# Reading an antibody interface on a VbhA antitoxin domain

The surface this antibody Fv covers is mostly helical, with hydrophobic side chains lying among acidic ones. It belongs to an antitoxin VbhA domain-containing protein from Actinomycetes. Nothing here is measured: all structures and outcomes are computed predictions.

Target: MDTFDIEQRWPDLFEGLEPSQREIVLDTLALGWHEGNEPTRRVVKNLTDYMRGEISADEYLARAIPLPANA

Starting antibody: VH: EVQLVESGAEVKKPGSSVKVSCKASGDGFSNYRYSWVRQAPGQGLEWMGGIKPIYGTTNYAQKFQGRVTITADESTSTAYMELSSLRSEDTAVYYCAREDPIEIKGVWFLPTIKVWGQGTTVTVSS VL: QSALTQPASVSGSLGQSVTISCTGSSSDVGRLYDISWYQQHPGKAPNLMIYDTLRLSGVSNRFSGSKSGNTASLTISGLQAEDEADYYCSSYGSGLIYVFGGGTKLTVL

In silico complex, binder last:
């Protein structure tokens, strides 16, 4: 938690979010992901794109499924 | 797994105040947002306000601004809602609720109200 | 402050389908969160059924959500007696203000 600074790591992903939207995204990442595992840039981007309304719930869901390593 | 247990029913006189408690049984109390939602007999749900205990930040519906105070005690994992200057139309069931991130097919979405207390009946009568 | 408008009541016969609408202002329906749908039986707390357009785990596939413009819709197909309940939509508006629609009483004939 103390070293967890997603927005500092990827400030571009939070562009265009209102302060309340930013808070919700960060809360979701802190609560919804595995303890001790940091979210990837891909996960954060997917979530912030959804928050901005740029992708649908179906597209968010589809993008969250990991691609096979040898796909 | 998480349960929200609210305090017992209350009978109050007009002009008085009521304070309802909501104890959360699970871990991580301070990191969730808790809401208070009321429902008058035969009426719809009204969101009153919410709190994020770790920051102490509150948000209130405009209708209740100035009459509602929502607080939290991290040491007892308990949220509180106090409504002042009670009127007969404040007779309702008062629900405490927790916002959880939503999991669908193994994927986490943004939080919304999901876990509800059993409700506390508050009756305001002369 | 945002408002979500639902019809006060809808009805349908066993086995039929009904659709409940939820209409908000342009900025509230799609800006922060999408609409959620709750079912409430008499004397019980509401139960979250649909998040955005997606069913929660354990919710019958007879329930489906959709949205277009400023309107979200809950469709219940193959109506059963147990579906008789009140249904609420909800959304987060700006400033972390949560809003419920006025509710819709579903009567199964």
């Amino acid at each position: 938690m103390d070293t967890f600074d997603i927005e500092q790591r990827w400030p571009d992903l939070f562009e265009g979010l209102e302060p309340s939207q930013r808070e919700i995204v960060l809360d979701t990442l802190a609560l919804g992901w595995h303890e001790g595992n940091e979210p990837t840039r891909r996960v954060v981007k997917n979530l912030t794109d959804y928050m901005r309304g740029e992708i649908s719930a179906d597209e968010y869901l589809a993008r969250a499924i990991p691609l096979p390593a040898n796909a | 797994e998480v349960q929200l247990v609210e305090s017992g029913a209350e009978v109050k006189k007009p002009g008085s105040s009521v304070k309802v408690s909501c104890k959360a049984s699970g871990d991580g109390f301070s990191n969730y947002r808790y809401s208070w939602v009321r429902q008058a007999p035969g009426q719809g749900l009204e969101w009153m306000g919410g709190i994020k205990p770790i920051y102490g930040t509150t948000n209130y519906a405009q209708k209740f601004q100035g009459r509602v105070t929502i607080t939290a005690d991290e040491s007892t994992s308990t949220a509180y809602m106090e409504l002042s200057s009670l009127r007969s139309e404040d007779t309702a069931v008062y629900y405490c609720a927790r916002e959880d991130p939503i999991e669908i097919k193994g994927v986490w979405f943004l939080p919304t109200i999901k876990v509800w207390g059993q409700g506390t009946t508050v009756t305001v009568s002369s | 402050q945002s408002a979500l408008t639902q019809p006060a009541s809808v009805s349908g016969s066993l086995g039929q389908s009904v659709t409940i609408s939820c209409t908000g202002s342009s900025s509230d329906v799609g800006r922060l969160y999408d609409i959620s749908w709750y079912q409430q039986h008499p004397g019980k707390a509401p139960n979250l059924m649909i998040y955005d357009t997606l069913r929660l785990s354990g919710v019958s596939n007879r329930f489906s959500g959709s949205k277009s413009g400023n309107t979200a819709s809950l469709t219940i197909s193959g109506l059963q007696a147990e579906d008789e309940a009140d249904y609420y939509c909800s959304s987060y508006g700006s400033g972390l203000i949560y809003v419920f629609g006025g509710g819709t009483k579903l009567t199964v004939l």

Numbering runs sequentially along each chain. Antibody residues are marked VH or VL; unmarked residues are the target's. Initially, the third VH binding loop lies across Ile24, Leu31, Tyr50, Tyr60 and Leu61, while VH Lys52 pairs with Asp27 and VL Arg31 with Glu18. Each design is made from and compared with the template, the best antibody so far.

## VH P111G + VL D52R

Would VH P111G + VL D52R help or hurt the interaction?

Result: Hurt, by prediction, so the template stays. In it, VH Pro111 rests on Ile24, while VL Asp52 hydrogen-bonds to Tyr50 and touches Ala57. The mutant cannot be placed reliably. Glycine may loosen the loop, or arginine may not fit the aspartate's site.

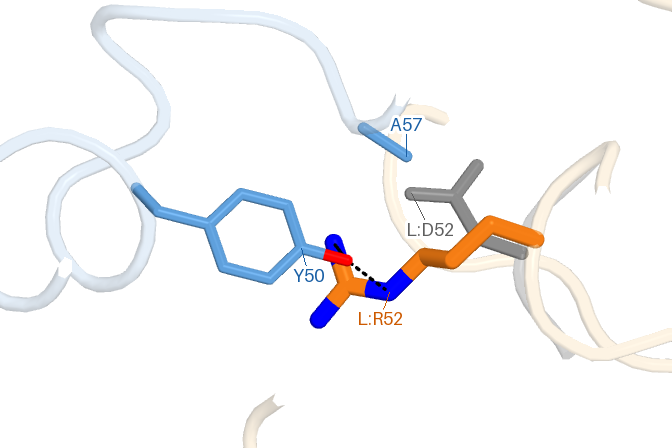
VL D52R beside Tyr50 and Ala57, with the old side chain gray, the new one orange and target residues blue. Dashes in these pictures mark polar contacts in a single prediction; only those that persist from model to model count as bonds in the text.

## VH K105E + VL G93A

How does VH K105E + VL G93A compare with the template in predicted affinity?

Result: It outperforms the template, and both mutations carry forward. VH Glu105 touches Leu61 as lysine did. VL residue 93 has no stable contact before or after, but VL Tyr92 now meets Ile24. Alanine may steady its loop, though neither mutation is tested alone.

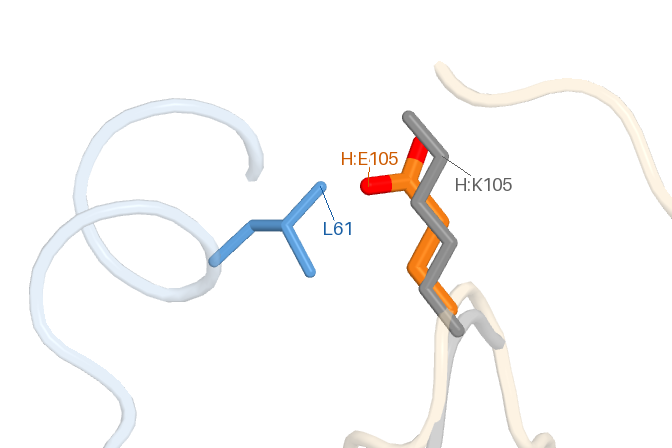
VH K105E beside Leu61.

## VH E103D + VL L96D

Would VH E103D + VL L96D bind better or worse than the template?

Result: Worse, as modelled. VL Leu96 lies against Ser20, Glu23 and Ile24; aspartate instead puts a negative charge near Glu23, suggesting repulsion. VH residue 103 makes no lasting contact either way, and added packing by VH Lys52 and VH Trp108 does not compensate.

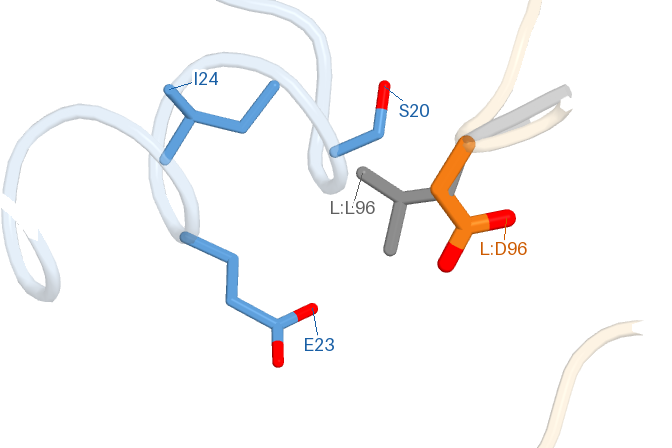
VL L96D with Ser20, Glu23 and Ile24.

## VH E99H + VH I102P

Does VH E99H + VH I102P make a weaker binder?

Result: No, a far stronger one by prediction, and it becomes the template. Neither position holds a target contact before or after. Elsewhere, VH Asn31 gains His34, while VH Pro101 and VH Trp108 reach Thr28. The effect appears indirect: proline's restricted backbone, the removal of a negative charge, or both may reshape the loop.

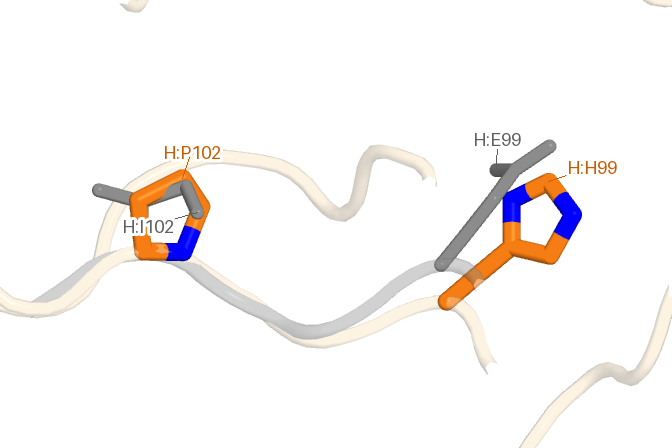
A close view of VH E99H + VH I102P.

## VH Y32Q + VL D52Y

Would VH Y32Q + VL D52Y help or hurt binding?

Result: Hurt badly, the prediction says, leaving no dependable bound structure. Glutamine may cover Leu31 less well than VH Tyr32 does. Bulky tyrosine, like arginine earlier, may also disrupt the hydrogen bond from VL Asp52 to Tyr50.

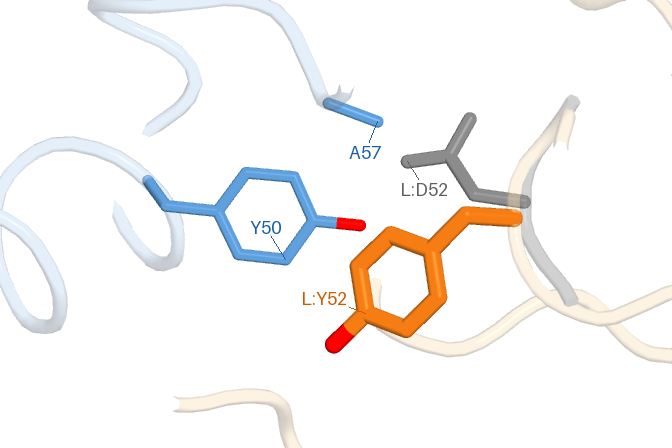
VL D52Y laid onto the template's pose, near Tyr50 and Ala57.

## VH R33L + VL Y33D

Where does VH R33L + VL Y33D stand against the template in computed affinity?

Result: Far short, with its placement uncertain. In the template, VH Arg33 forms salt bridges with Glu23 and Asp27. VL Tyr33 lies along Tyr50 through Gly53, with a backbone hydrogen bond to Tyr50. Leucine cannot pair with acids and aspartate offers little packing surface, so either could be responsible.

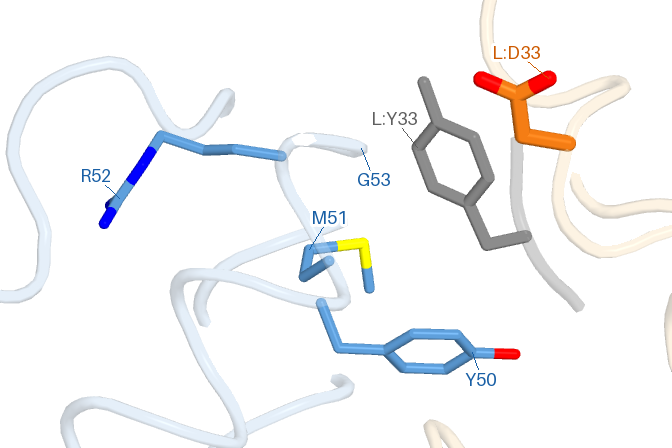
VL Y33D laid onto the template's pose, beside Tyr50, Met51, Arg52 and Gly53.

## VL R31T + VL L96N

Should we expect better or worse binding from VL R31T + VL L96N?

Result: Worse is expected. Threonine gives up the salt bridge from VL Arg31 to Glu18. VL Asn96 keeps Ser20 and hydrogen-bonds to Glu23, but loses leucine's contact with Ile24. VH packing on Thr28 and Ile24 also thins, and the new hydrogen bond apparently cannot repay these losses.

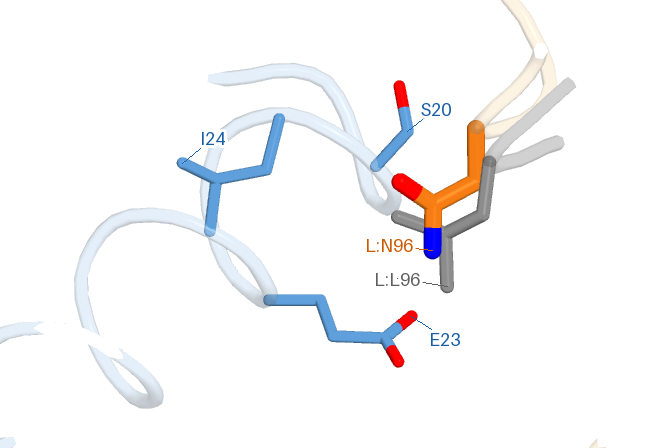
VL L96N with Ser20, Glu23 and Ile24.

## VH Y32F + VL Y51L

Does VH Y32F + VL Y51L weaken binding?

Result: Yes, greatly, as modelled. VH Phe32 keeps tyrosine's contact with Leu31, but leucine loses the contact between framework residue VL Tyr51 and Tyr50. VH contacts with Val25, Thr28 and Glu35 also drop away. The missing VL ring is a plausible cause, though the VH hydroxyl may matter too.

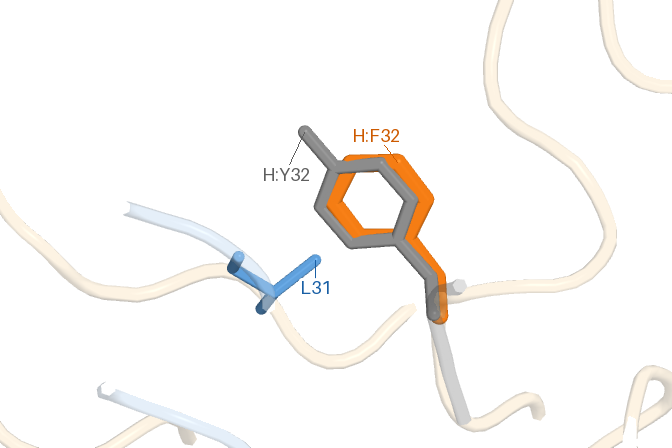
VH Y32F beside Leu31.

## VH G106Y + VL Y92V

Would VH G106Y + VL Y92V aid or hinder the interaction?

Result: Hinder it severely, by prediction. VH residue 106 gains no steady contact, and VL Val92 only grazes Ile24, where tyrosine sat snugly. VH Pro111 picks up Asp27, but its loop loses packing on Thr28 and Tyr60, suggesting a shift.

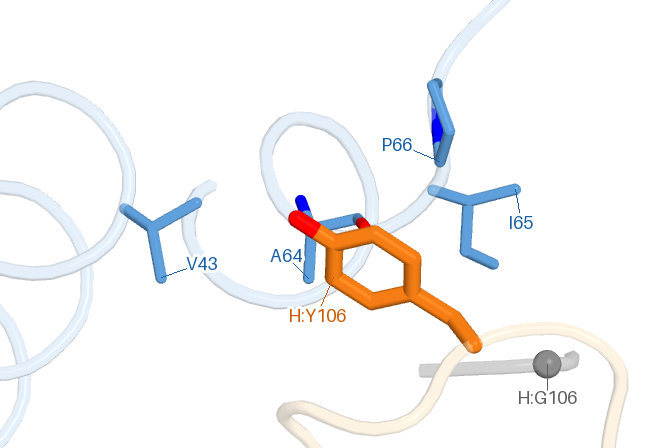
VH G106Y with Val43, Ala64, Ile65 and Pro66.

## VH W108F + VL Y33F

How does VH W108F + VL Y33F compare with the template?

Result: Predicted affinity falls far below it, and no clear pose emerges. VH Trp108 spans Thr28, Leu31, Gly32 and Glu35, a stretch that phenylalanine may be too small to cover. VL Tyr33, lying against Tyr50, meanwhile loses its hydroxyl. Staying aromatic is not enough for this pair.

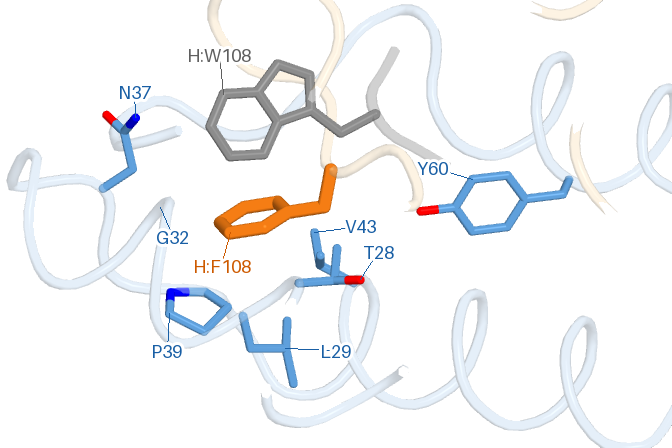
VH W108F near Thr28, Gly32 and Tyr60.

## VL Y92L + VL A93G

Would VL Y92L + VL A93G bind better or worse?

Result: Worse, as computed. VL Leu92 still meets Ile24, and the restored VL Gly93 brushes Ser20 as alanine did, so local contacts explain little. Farther off, VH Pro101 and VH Trp108 lose Thr28, and VH Pro111 loses Ile24.

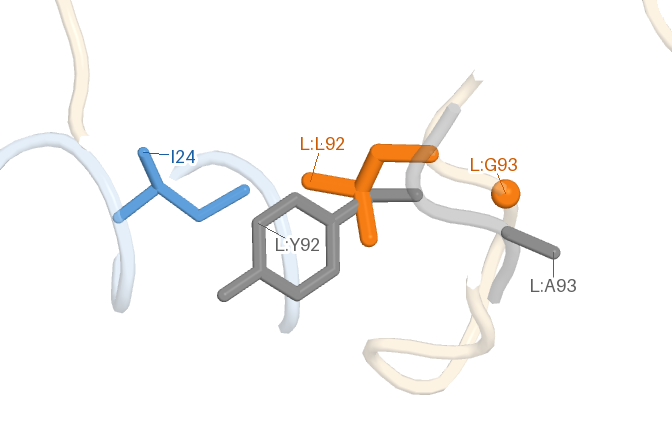
VL Y92L + VL A93G beside Ile24.

## VH P111R + VL L54M

Does VH P111R + VL L54M make a weaker binder?

Result: Yes, much weaker by prediction, with no trustworthy placement. The template sets VH Pro111 on Ile24 and VL Leu54 on Ala57. Arginine, like glycine earlier, removes a ring that may shape the loop, though methionine could share the blame.

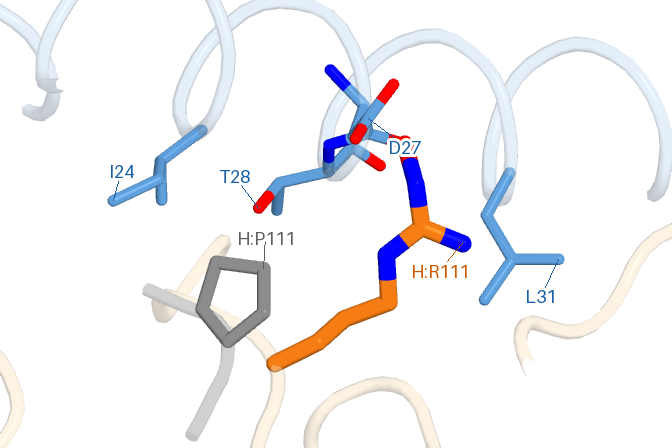
VH P111R with Ile24, Asp27, Thr28 and Leu31.

## VH P101Q + VH L110W

Would VH P101Q + VH L110W help or hurt?

Result: Hurt considerably, as modelled. VH Gln101 only skims Thr28 and Leu31, which proline pressed against. VH Trp110 keeps leucine's contacts with Ile24, Leu47, Tyr50 and Met51 but loses Val25. VH Phe109, VH Pro111 and VL Tyr51 also lose packing, perhaps displaced by the larger ring.

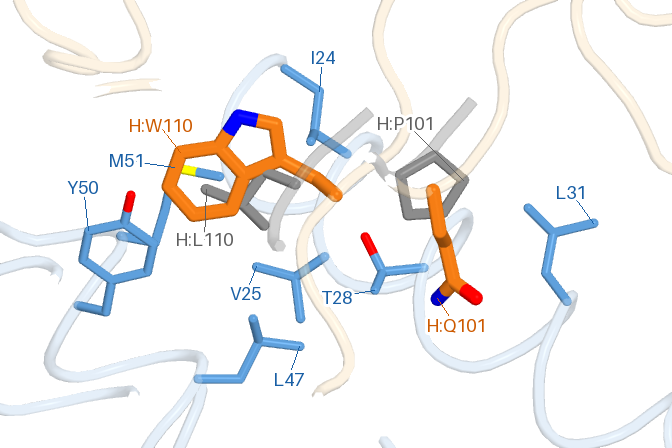
VH P101Q + VH L110W among Ile24, Val25, Thr28, Leu31, Leu47, Tyr50 and Met51.

## VH K52R + VL S94V

How does VH K52R + VL S94V fare against the template in predicted affinity?

Result: It falls far behind, its pose unresolved. VH Lys52 pairs with Asp27, and VL Ser94 lightly touches Glu18 and Ser20. Arginine preserves the charge, so these contacts do not explain the drop; the shape of either new side chain may matter.

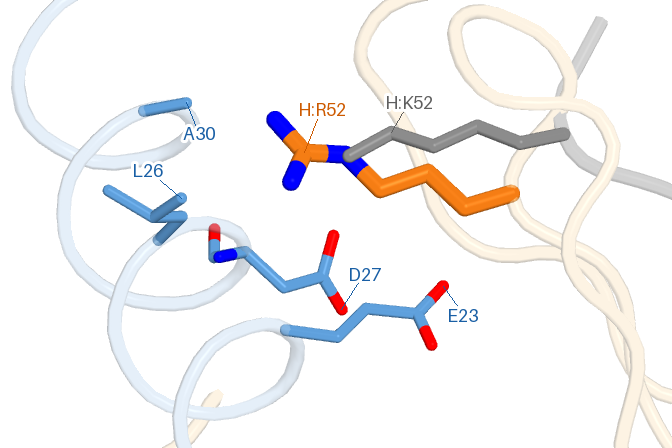
VH K52R with Glu23, Leu26, Asp27 and Ala30.

## VH V107F + VL R31G

Would VH V107F + VL R31G bind more or less tightly?

Result: Far less tightly, by prediction. VH Phe107 keeps valine's contacts with Leu61 and Ala64 but trades Tyr60 for Ile65. Glycine forfeits the salt bridge from VL Arg31 to Glu18, and VH Arg33 parts from Glu23. Both shifted packing and lost charge pairs probably contribute.

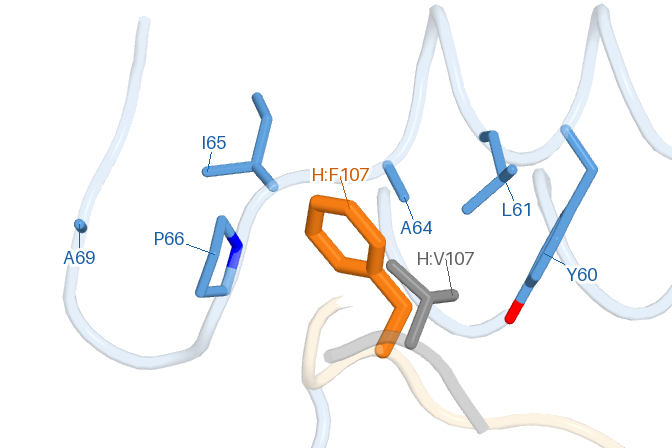
VH V107F near Tyr60, Leu61, Ala64 and Ile65.

## VH W108F + VH F109Q

Does VH W108F + VH F109Q weaken the interaction?

Result: Yes, sharply, as computed, with no reliable complex. VH Phe109 nestles among Tyr50, Ala57, Tyr60 and Leu61, a hydrophobic setting unlikely to suit polar glutamine. Shrinking VH Trp108 probably removes further packing next door.

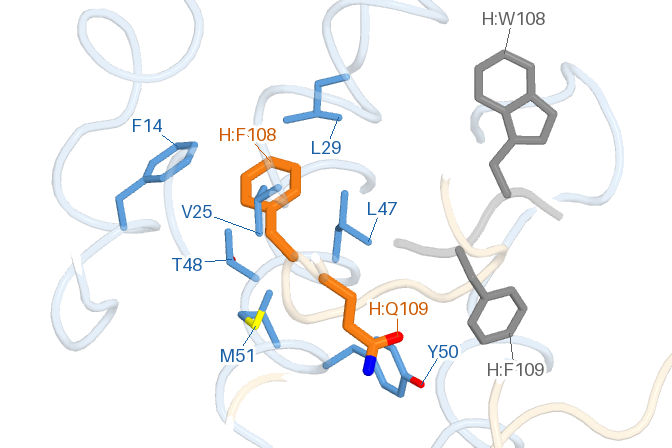
VH W108F + VH F109Q laid onto the template's pose, near Val25, Leu47, Tyr50 and Met51.

## VH E105V + VH G106F

Would VH E105V + VH G106F help or hurt binding?

Result: A large loss is predicted, and the new contacts are uncertain. In the template, VH Glu105 touches Leu61, while VH Gly106 has no steady target partner. Both designs with a ring at VH position 106 fare poorly, hinting that the loop needs glycine's flexibility, though each carries another mutation.

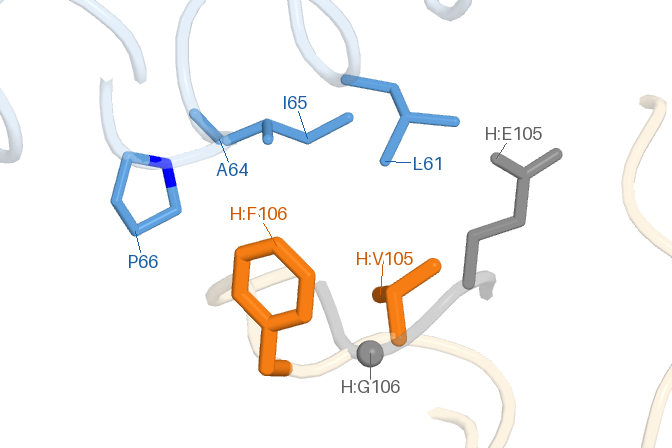
VH E105V + VH G106F with Leu61, Ala64, Ile65 and Pro66.

## VH V107F + VL L32I

How does VH V107F + VL L32I compare with the template in expected affinity?

Result: It falls far short and finds no convincing pose. VH Val107 fits against Tyr60, Leu61 and Ala64, whereas VL Leu32 scarcely reaches Gln21. Phenylalanine has now fared badly with two different partners, suggesting that it is too bulky here.

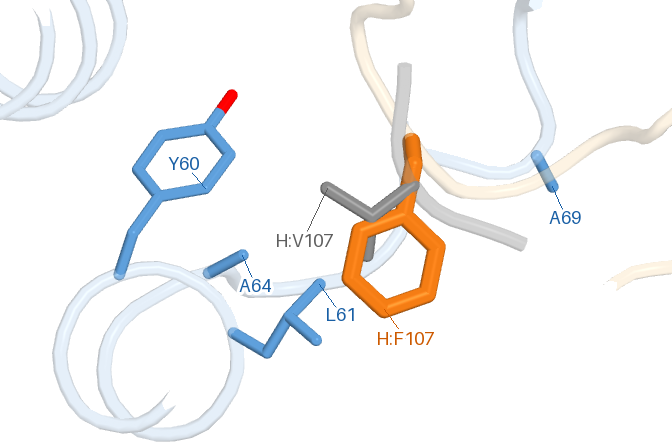
VH V107F with Tyr60, Leu61, Ala64 and Ala69.

## What this target wants from a binder

The best design carries VH E99H + VH I102P + VH K105E + VL G93A. It is predicted to bind far better than the starting antibody, with a confidently modelled interface.

Final antibody: VH: EVQLVESGAEVKKPGSSVKVSCKASGDGFSNYRYSWVRQAPGQGLEWMGGIKPIYGTTNYAQKFQGRVTITADESTSTAYMELSSLRSEDTAVYYCARHDPPEIEGVWFLPTIKVWGQGTTVTVSS VL: QSALTQPASVSGSLGQSVTISCTGSSSDVGRLYDISWYQQHPGKAPNLMIYDTLRLSGVSNRFSGSKSGNTASLTISGLQAEDEADYYCSSYASGLIYVFGGGTKLTVL

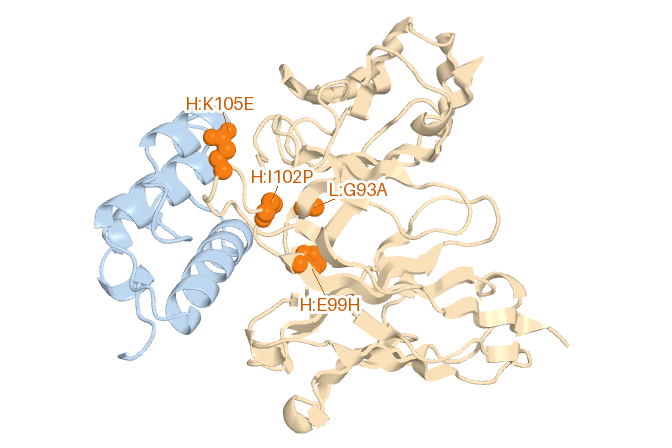
The final complex, with the target pale blue, the antibody pale orange and side chains that differ from the start as orange spheres.

The predictions favor a hydrophobic VH loop with closely fitted side chains: compact VH Val107 against Tyr60, Leu61 and Ala64, broad VH Trp108 across Thr28 to Glu35, aromatic VH Phe109 between Tyr50 and Tyr60, and aliphatic VH Leu110 among Ile24, Val25, Leu47 and Met51. VH Pro101 and VH Pro111 add rigid packing surfaces.

Around that core, they favor positive charges facing the target's acids: VH Arg33 at Glu23 and Asp27, VH Lys52 at Asp27, and VL Arg31 at Glu18. Tyr50 takes aromatic packing from VL Tyr33 and VL Tyr51 and a hydrogen bond from VL Asp52, while VL Tyr92 and VL Leu96 cover Ile24.

Because the mutations come in pairs, single-position preferences remain inferences. The predictions argue against placing an acid beside Glu23, removing salt bridges, resizing core side chains or adding a ring at VH Gly106. They favor keeping the contact residues and tuning loop positions that touch the target little or not at all.